The target is human U6 snRNA-associated Sm-like protein LSm5.

Target sequence: AANATTNPSQLLPLELVDKCIGSRIHIVMKSDKEIVGTLLGFDDFVNMVLEDVTEFEITPEGRRITKLDQILLNGNNITMLVPGGEGPEV

Starting antibody Fv, with its heavy chain (HC) and light chain (LC) each numbered sequentially: VH: QVQLVQSGAEVKKPGSSVKVSCKASGGLFDYLSLHWVRQAPGQGLEYLGYIAIKDDETNYNEKFKGRVTITADKSTSTAYMELSSLRSEDTAVYYCARTYFKYFGNAFRYWGQGTMVTVSS VL: DVVMTQSPLSLPVTLGQPASISCRSSQSLVSSYGNTLLYWFQQRPGQSPRRLIYKASNRSSGVPDRFSGSGSGTDFTLKISRVEAEDVGVYYCMQATQLPFTFGQGTKLEIK

The two are predicted to dock like this:
Amino acid sequence: AANATTNPSQLLPLELVDKCIGSRIHIVMKSDKEIVGTLLGFDDFVNMVLEDVTEFEITPEGRRITKLDQILLNGNNITMLVPGGEGPEV
Amino acid sequence: QVQLVQSGAEVKKPGSSVKVSCKASGGLFDYLSLHWVRQAPGQGLEYLGYIAIKDDETNYNEKFKGRVTITADKSTSTAYMELSSLRSEDTAVYYCARTYFKYFGNAFRYWGQGTMVTVSS
Amino acid sequence: DVVMTQSPLSLPVTLGQPASISCRSSQSLVSSYGNTLLYWFQQRPGQSPRRLIYKASNRSSGVPDRFSGSGSGTDFTLKISRVEAEDVGVYYCMQATQLPFTFGQGTKLEIK
Repeated sequence: AANATTNPSQLLPLELVDKCIGSRIHIVMKSDKEIVGTLLGFDDFVNMVLEDVTEFEITPEGRRITKLDQILLNGNNITMLVPGGEGPEV
Repeated sequence: QVQLVQSGAEVKKPGSSVKVSCKASGGLFDYLSLHWVRQAPGQGLEYLGYIAIKDDETNYNEKFKGRVTITADKSTSTAYMELSSLRSEDTAVYYCARTYFKYFGNAFRYWGQGTMVTVSS
Repeated sequence: DVVMTQSPLSLPVTLGQPASISCRSSQSLVSSYGNTLLYWFQQRPGQSPRRLIYKASNRSSGVPDRFSGSGSGTDFTLKISRVEAEDVGVYYCMQATQLPFTFGQGTKLEIK
């Protein structure tokens, strides 16, 4: 996926998130997690509901991939948001 | 599975009130807004208002002049629409529909099955 | 309130032929963020409305690709490239830019 820079990591422009409604979105978390899913909605604090989610996690034992149906993401845990991102390489 | 299941048909007299329920499944109820839309027989769609579940914020179409009240019960994942001082022109099918939060860019993907309310003497 | 005006209100179509429905708003439906909050719904006889198009041009999941939406600002169009028997029903546009949400009058599509 392309590397997008967020500055500072706590601030996400609501206009960008709004444009992603109904579309695939790639989210980089403050942890070693990355999320790809379809953005269904969000609030003023950039808490987000996603569906058809793939979660990528880097652990000491390697990369873990988890499929989830629907999740709520807390906006304060997000570092970077990439519209239409593919997620990490294999 | 996401579904909106509404209460059954009602027959009411003019001047009375009706309360229609809409039970949401599929989780995340607290993060929904539930909207109400009606359709008189043979007519188009008319918006009544919504409730945002998390903070109980409501917004009502001014046309109804305080006759509509929308509420929710988080413990049962159910929204309610109450219409008071009923008139014959309130005869309609009443639908619920949902959005996530108060952001309407992905509005009304899911609708309830509708509730027929008939107002007659 | 934003006024939504559809034309035509009645649309008889021959099976397999294209159909086009116009919707015009009394004011721009483009938000300050550039999103267009215009929706198209289909209501088959005896059924609840079904969302076809959101944000003017995005097809909802499960909607056949013969349906498309276009337009911007105040002028919008729903097109059906090849009408099928199952497309009979009433079509509504809706704006969600301002509360109350408002709908067009509906366009009744019939097979002639």

All structures and binding effects here are model predictions, and experiments might show something different.

## Trial 1: HC 100

What happens on changing HC Tyr100 to Thr? The calculation strongly disfavors it. The tyrosine packs against target Leu40 and Val49 and hydrogen-bonds to target Gln70. Threonine is probably too short to cover this patch, though the variant cannot be placed reliably.

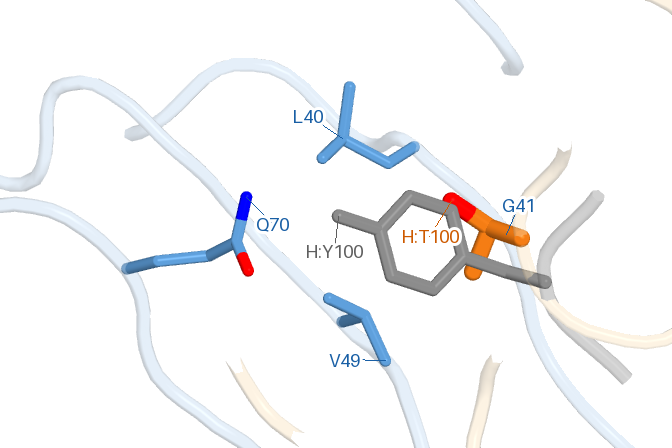
HC Tyr100 to Thr, with the old side chain gray, the new one orange, and target Leu40, Gly41, Val49 and Gln70 blue. In every panel, a dashed line is a polar contact in that particular model; the discussion ignores those that don't recur across predictions.

## Trial 2: HC 109 and LC 35

How do HC Arg109 to Tyr and LC Asn35 to Tyr fare together? They are predicted to be highly deleterious. The arginine forms a salt bridge with target Glu51, which tyrosine cannot replace, and the asparagine hydrogen-bonds to target Asp18. No dependable structure emerges, and either mutation could be responsible.

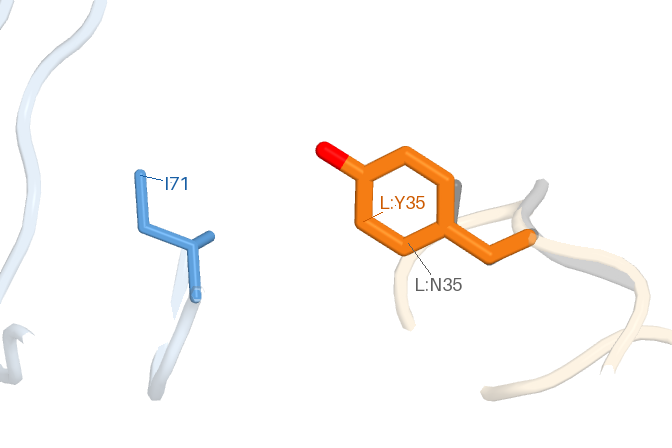
LC Asn35 to Tyr near target Ile71, with the old binder overlaid on the new pose.

## Trial 3: HC 101 and LC 55

What about HC Phe101 to Asn with LC Lys55 to Thr? This pair is heavily disfavored. The phenylalanine lies against target Gly41, Phe42, Asp43 and Val49, while the lysine hydrogen-bonds to the target backbone at Lys19 and Ile21. Shorter replacements may fail to reach, but their placement is uncertain.

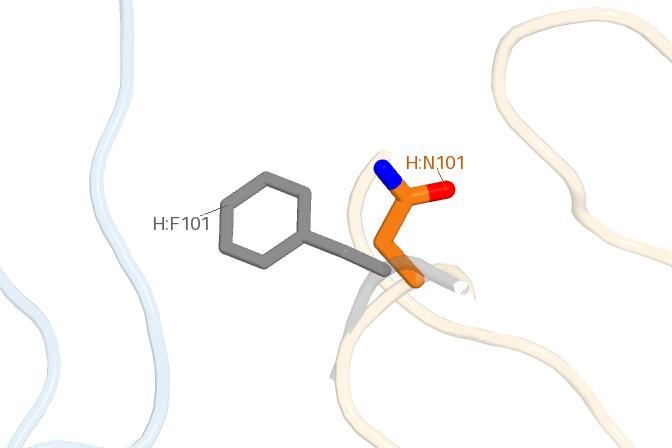
HC Phe101 to Asn, with the old binder overlaid on the new pose and no target residue close enough to draw.

## Trial 4: HC 105

What follows from HC Gly105 to Phe? The predicted effect is severely deleterious. Glycine only grazes target Ile21, and the variant has no trustworthy binding geometry. A light contact may still leave too little room for a ring.

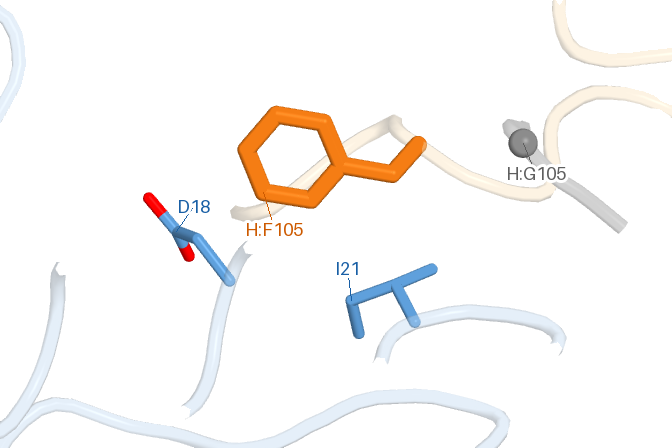
HC Gly105 to Phe beside target Asp18 and Ile21.

## Trial 5: HC 100 and HC 101

How does the calculation treat HC Tyr100 to Phe plus HC Phe101 to Trp? It strongly disfavors them. The first removes the hydroxyl available to target Gln70, and the second enlarges the ring beside target Gly41 and Phe42. With no reliable structure, lost bonding and crowding both remain possible causes.

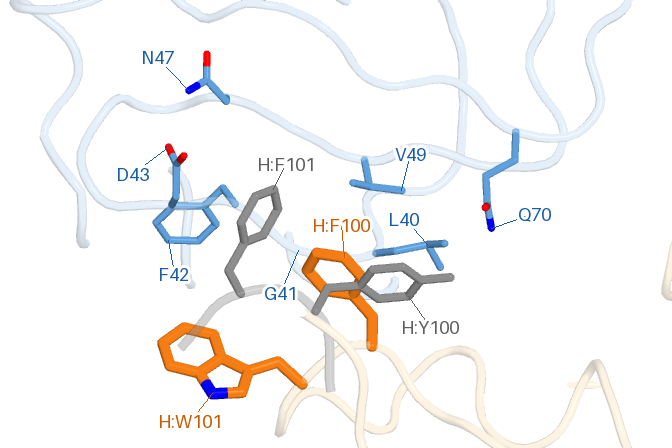
HC Tyr100 to Phe and HC Phe101 to Trp, with target residues including Leu40, Phe42, Val49 and Gln70.

## Trial 6: HC 103 and LC 35

What comes of HC Tyr103 to Phe alongside LC Asn35 to Lys? The combination is predicted to be very deleterious. The tyrosine rests on target Asp18 and Phe42, and the asparagine hydrogen-bonds to that same aspartate. Lysine could complement its charge, yet no convincing complex results, and the two effects cannot be separated.

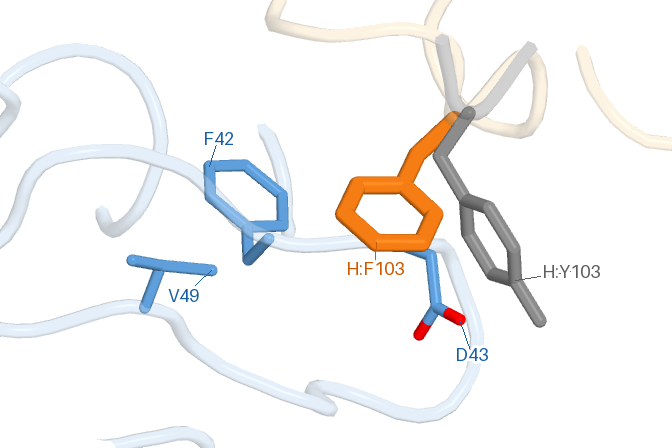
HC Tyr103 to Phe near target Phe42, Asp43 and Val49, with the old binder overlaid on the new pose.

## Trial 7: HC 103

And HC Tyr103 to Pro on its own? The calculation disfavors it. Proline removes the aromatic ring that meets target Asp18 and Phe42 and restricts the loop backbone. Either could matter, as the new arrangement is unclear.

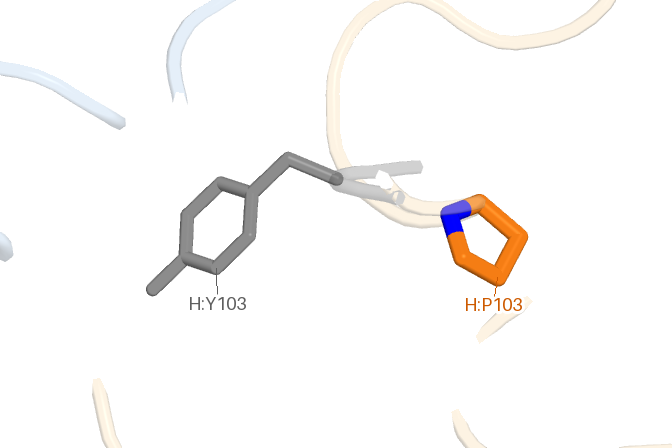
HC Tyr103 to Pro, with the old binder overlaid on the new pose and no target residue within drawing range.

## Trial 8: HC 54 and LC 33

What do HC Lys54 to Arg and LC Tyr33 to Leu do together? They are predicted to be beneficial, and both enter the working design. The lysine has no steady partner, whereas arginine forms a salt bridge with target Asp43. The tyrosine only brushes the target helix, whereas leucine packs against target Leu14, Asp18 and Phe42. Either or both could explain the gain.

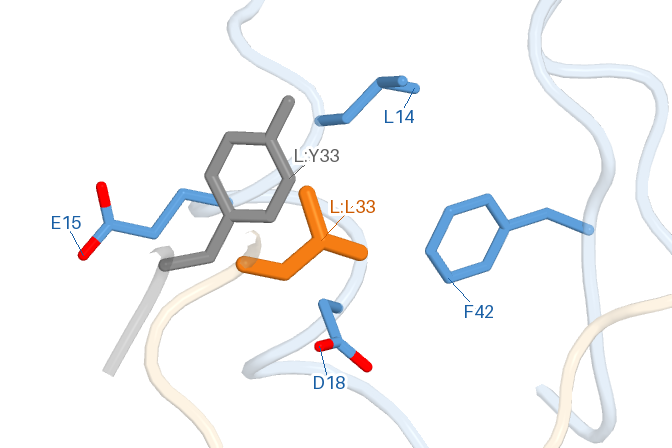
LC Tyr33 to Leu near target Leu14, Glu15, Asp18 and Phe42, with the old binder overlaid on the new pose.

## Trial 9: HC 105

How does this working design respond to HC Gly105 to Tyr? The mutation is strongly disfavored. As with phenylalanine, a ring replaces the glycine skimming target Ile21 and the pose becomes unreliable. The loop may need glycine's small size or backbone freedom.

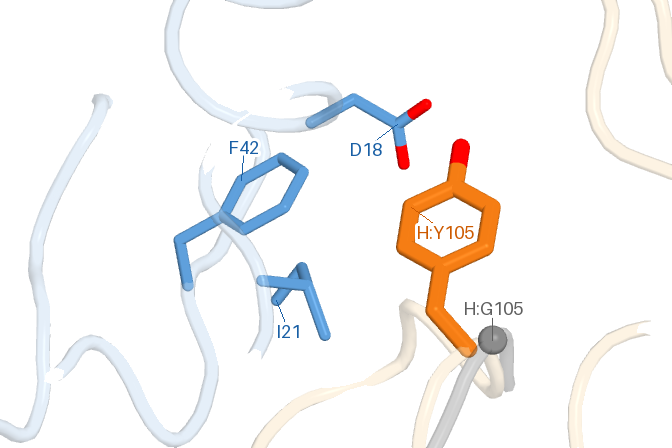
HC Gly105 to Tyr near target Asp18, Ile21 and Phe42, with the old binder overlaid on the new pose.

## Trial 10: HC 100 and HC 106

What results from HC Tyr100 to Val with HC Asn106 to Met? The calculation disfavors them by a wide margin. Valine offers less surface to target Leu40 and Val49, and methionine lacks the amide suited to hydrogen bonding with the target Leu40 backbone. Both are plausible costs, but the complex is too uncertain to confirm either.

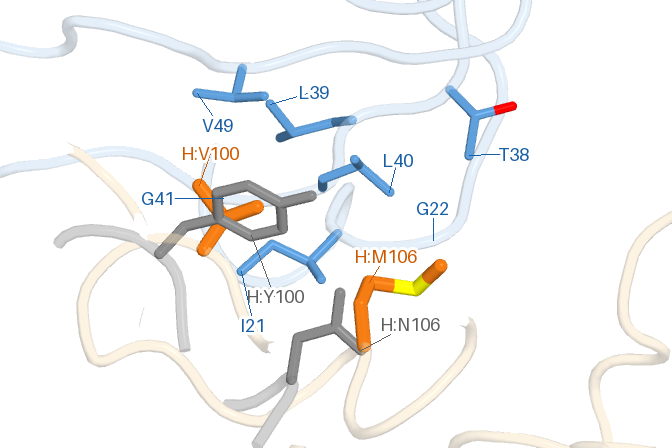
HC Tyr100 to Val and HC Asn106 to Met, with target residues including Ile21, Leu40 and Val49.

## Trial 11: HC 103

Where does HC Tyr103 to Arg lead? It is favored by the calculation and joins the working design. Before the change, tyrosine hydrogen-bonds to target Asp18 and touches target Ile21, Gly41 and Phe42. Arginine keeps the Phe42 contact and forms a salt bridge with target Asp44, plausibly suiting this acidic edge.

Other contacts shift too. LC Asn35 and LC Tyr54 gain hydrogen bonds to the target backbone, while HC Tyr100 loses its bond to target Gln70.

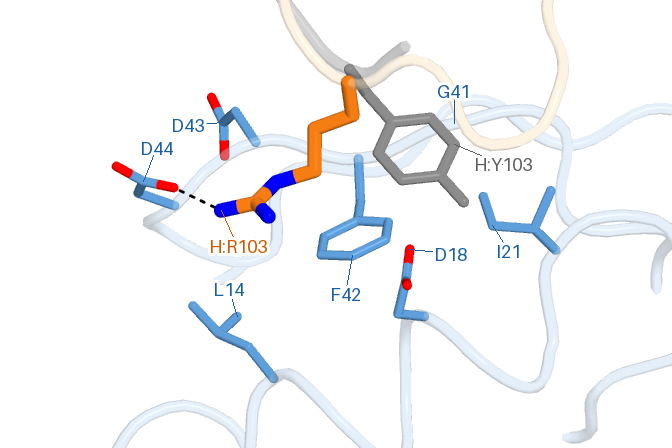
HC Tyr103 to Arg, with target residues including Asp18, Phe42 and Asp44.

## Trial 12: LC 33

What is the effect of LC Leu33 to Lys? It is predicted to be deleterious. Leucine touches target Leu14, Glu15 and Asp18, but lysine retains only Asp18 and forms no salt bridge. Despite some gains elsewhere, HC Asn106 and HC Arg109 lose their contacts. Nonpolar packing seems more useful here than positive charge.

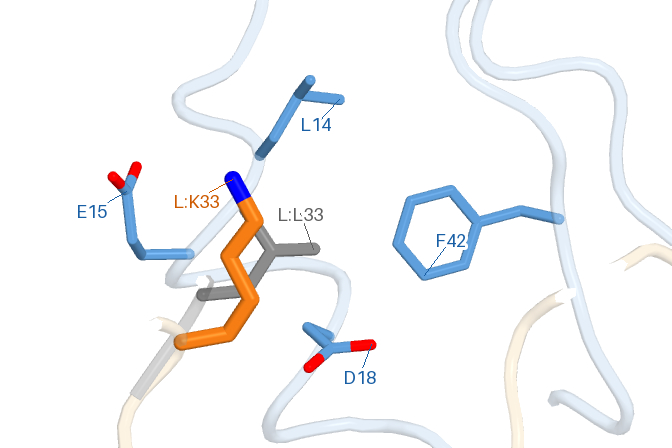
LC Leu33 to Lys among target Leu14, Glu15, Asp18 and Phe42.

## Trial 13: LC 35

How does LC Asn35 to Thr fare? The calculation slightly favors it, and it is carried forward. Threonine gives up the hydrogen bond to the backbone of target Asp18, still bonds to its side chain, and adds packing against target Lys19. Its compact, branched shape may fit the helix a little better.

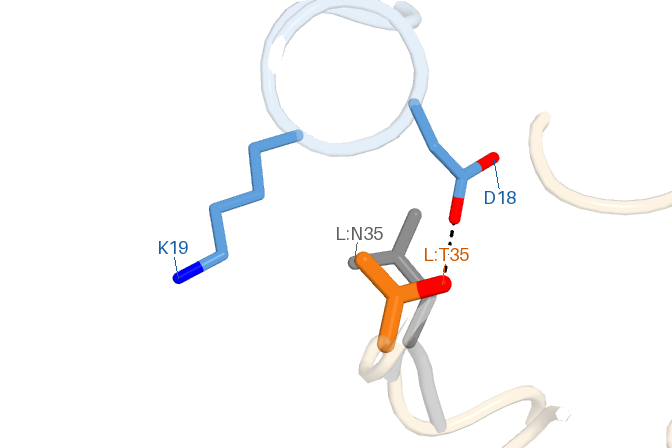
LC Asn35 to Thr beside target Asp18 and Lys19.

## Trial 14: HC 102 and LC 33

What if HC Lys102 to Arg accompanies LC Leu33 to Tyr? The pair is predicted to be strongly deleterious. Neither residue at HC 102 has a lasting target contact. The tyrosine keeps target Leu14 and Asp18 but loses Glu15, while HC Tyr100 regains its bond to target Gln70. These modest shifts do not explain so large a penalty.

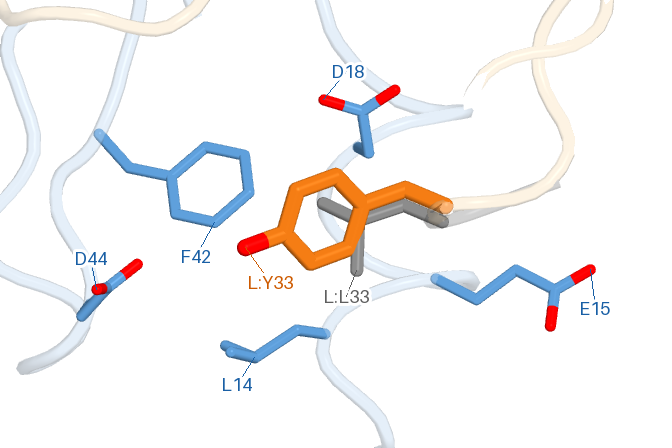
LC Leu33 to Tyr, with target residues including Leu14, Glu15 and Asp18.

## Trial 15: LC 54

What does the framework mutation LC Tyr54 to Leu do? It is predicted to be neutral, and the working design keeps tyrosine. That tyrosine lies against target Gly22 and hydrogen-bonds to its backbone, while leucine makes no steady contact. The interaction therefore appears to contribute little.

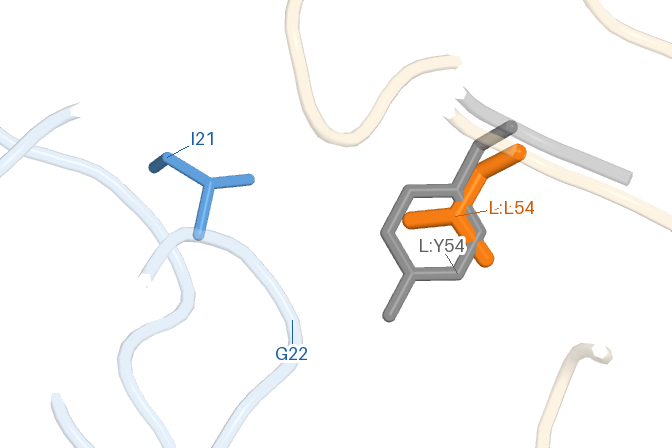
LC Tyr54 to Leu near target Ile21 and Gly22.

## Trial 16: HC 101 and LC 55

How about HC Phe101 to Asp with LC Lys55 to Arg? Together they are sharply disfavored. Aspartate would replace ring packing with a negative charge near target Asp43, and arginine might disturb the backbone bonds at target Lys19 and Ile21. There is no credible pose to settle which matters.

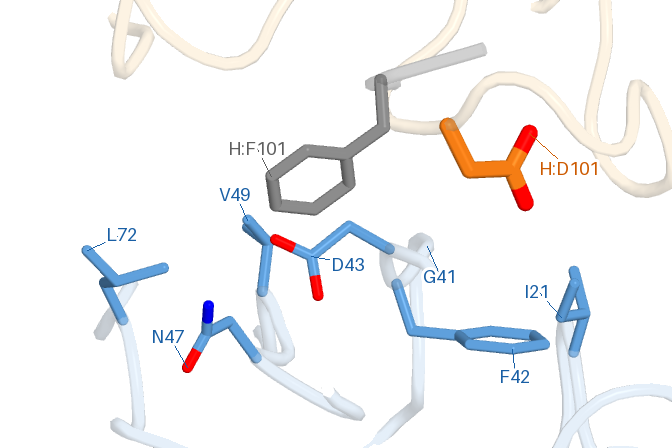
HC Phe101 to Asp, with target residues including Gly41, Phe42, Asp43 and Val49.

## Trial 17: HC 101 and HC 106

What happens with HC Phe101 to Tyr and HC Asn106 to Tyr? The calculation disfavors the pair. HC Tyr101 keeps the old packing and adds target Asn47. HC Tyr106 touches target Ile21, Gly22 and Leu40 but lacks asparagine's hydrogen bond to the Leu40 backbone. The extra packing may not repay that loss, though neither mutation is tested alone.

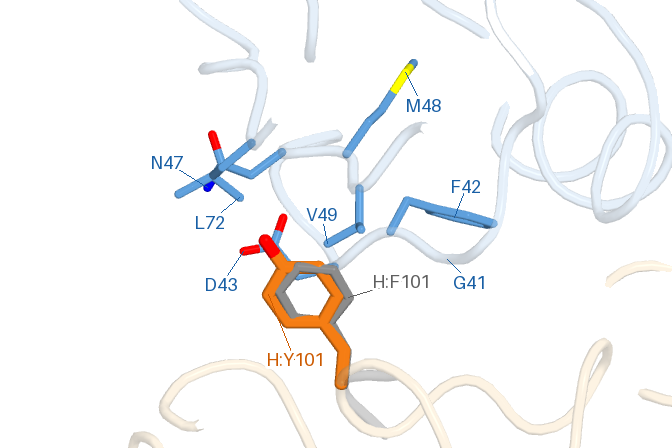
HC Phe101 to Tyr, with target residues including Phe42, Asp43, Asn47 and Val49.

## Trial 18: HC 103

What comes of returning HC Arg103 to Tyr? The prediction is roughly neutral, so arginine stays. Tyrosine trades the salt bridge with target Asp44 for a hydrogen bond to target Asp18 and broader packing, while LC Leu33 and LC Thr35 lose some contacts. Arginine's earlier advantage may depend on its surroundings, which now include LC Thr35.

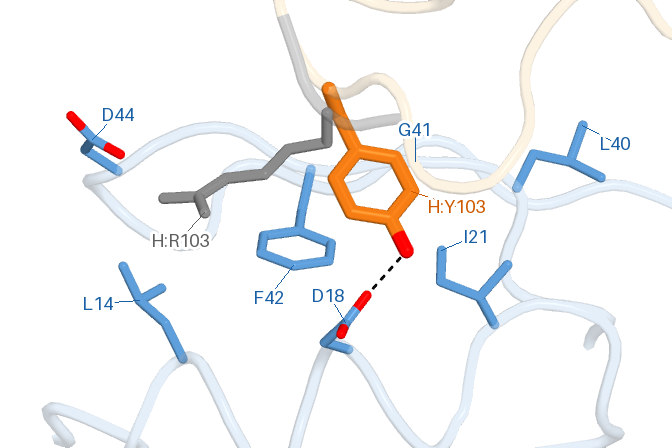
HC Arg103 to Tyr, with target residues including Asp18, Ile21, Phe42 and Asp44.

## Trial 19: HC 100

How is HC Tyr100 to Ser received? It is predicted to be highly deleterious. The ring covers target Leu40, Gly41 and Val49, and with serine the binder has no well-defined placement. As with threonine, lost packing surface is the likely cause.

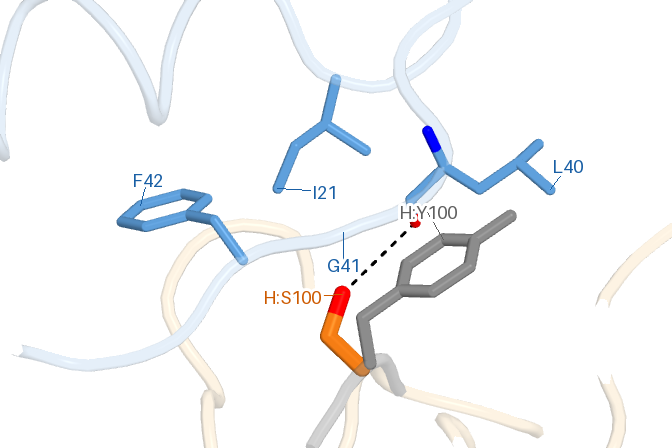
HC Tyr100 to Ser near target Ile21, Leu40, Gly41 and Phe42, with the old binder overlaid on the new pose.

## The resulting design

The best design overall is the working design from trial 13: VH: QVQLVQSGAEVKKPGSSVKVSCKASGGLFDYLSLHWVRQAPGQGLEYLGYIAIRDDETNYNEKFKGRVTITADKSTSTAYMELSSLRSEDTAVYYCARTYFKRFGNAFRYWGQGTMVTVSS VL: DVVMTQSPLSLPVTLGQPASISCRSSQSLVSSLGTTLLYWFQQRPGQSPRRLIYKASNRSSGVPDRFSGSGSGTDFTLKISRVEAEDVGVYYCMQATQLPFTFGQGTKLEIK

It carries HC Lys54 to Arg, HC Tyr103 to Arg, LC Tyr33 to Leu and LC Asn35 to Thr. The calculation greatly favors it over the start, with moderate confidence in the modelled interface.

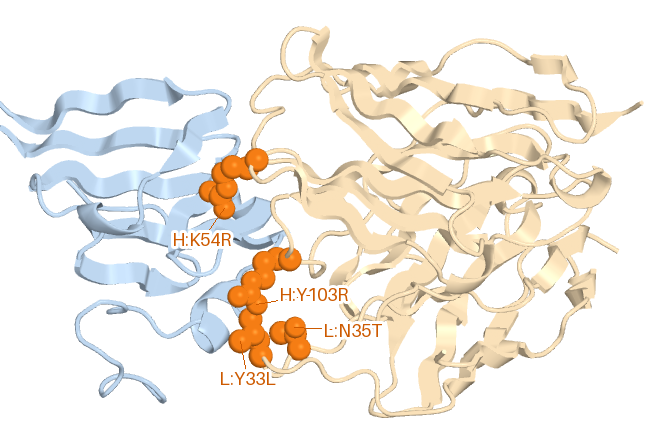
The final complex, with the target pale blue, the binder pale orange and the side chains that differ from the start as orange spheres.

The predictions favor an aromatic core, HC Tyr100 and HC Phe101, over the target strands around Leu40, Gly41, Phe42 and Val49. Around it, the favored design pairs HC Arg54, Arg103 and Arg109 with target Asp43, Asp44 and Glu51 respectively, although tyrosine serves about equally at HC 103. Along the target helix, the preference is for nonpolar leucine at LC 33 and a small hydrogen-bonding residue at LC 35. HC Asn106 and LC Lys55 supply hydrogen bonds to the target backbone, while the one from LC Tyr54 appears dispensable. Support for HC 54, 101, 106 and 109 and for LC 55 comes only from paired mutations, so it is less certain.

The predictions argue against small residues at HC 100, rings in place of HC Gly105, proline at HC 103 and lysine at LC 33. Even conservative aromatic swaps in the core are disfavored when made together.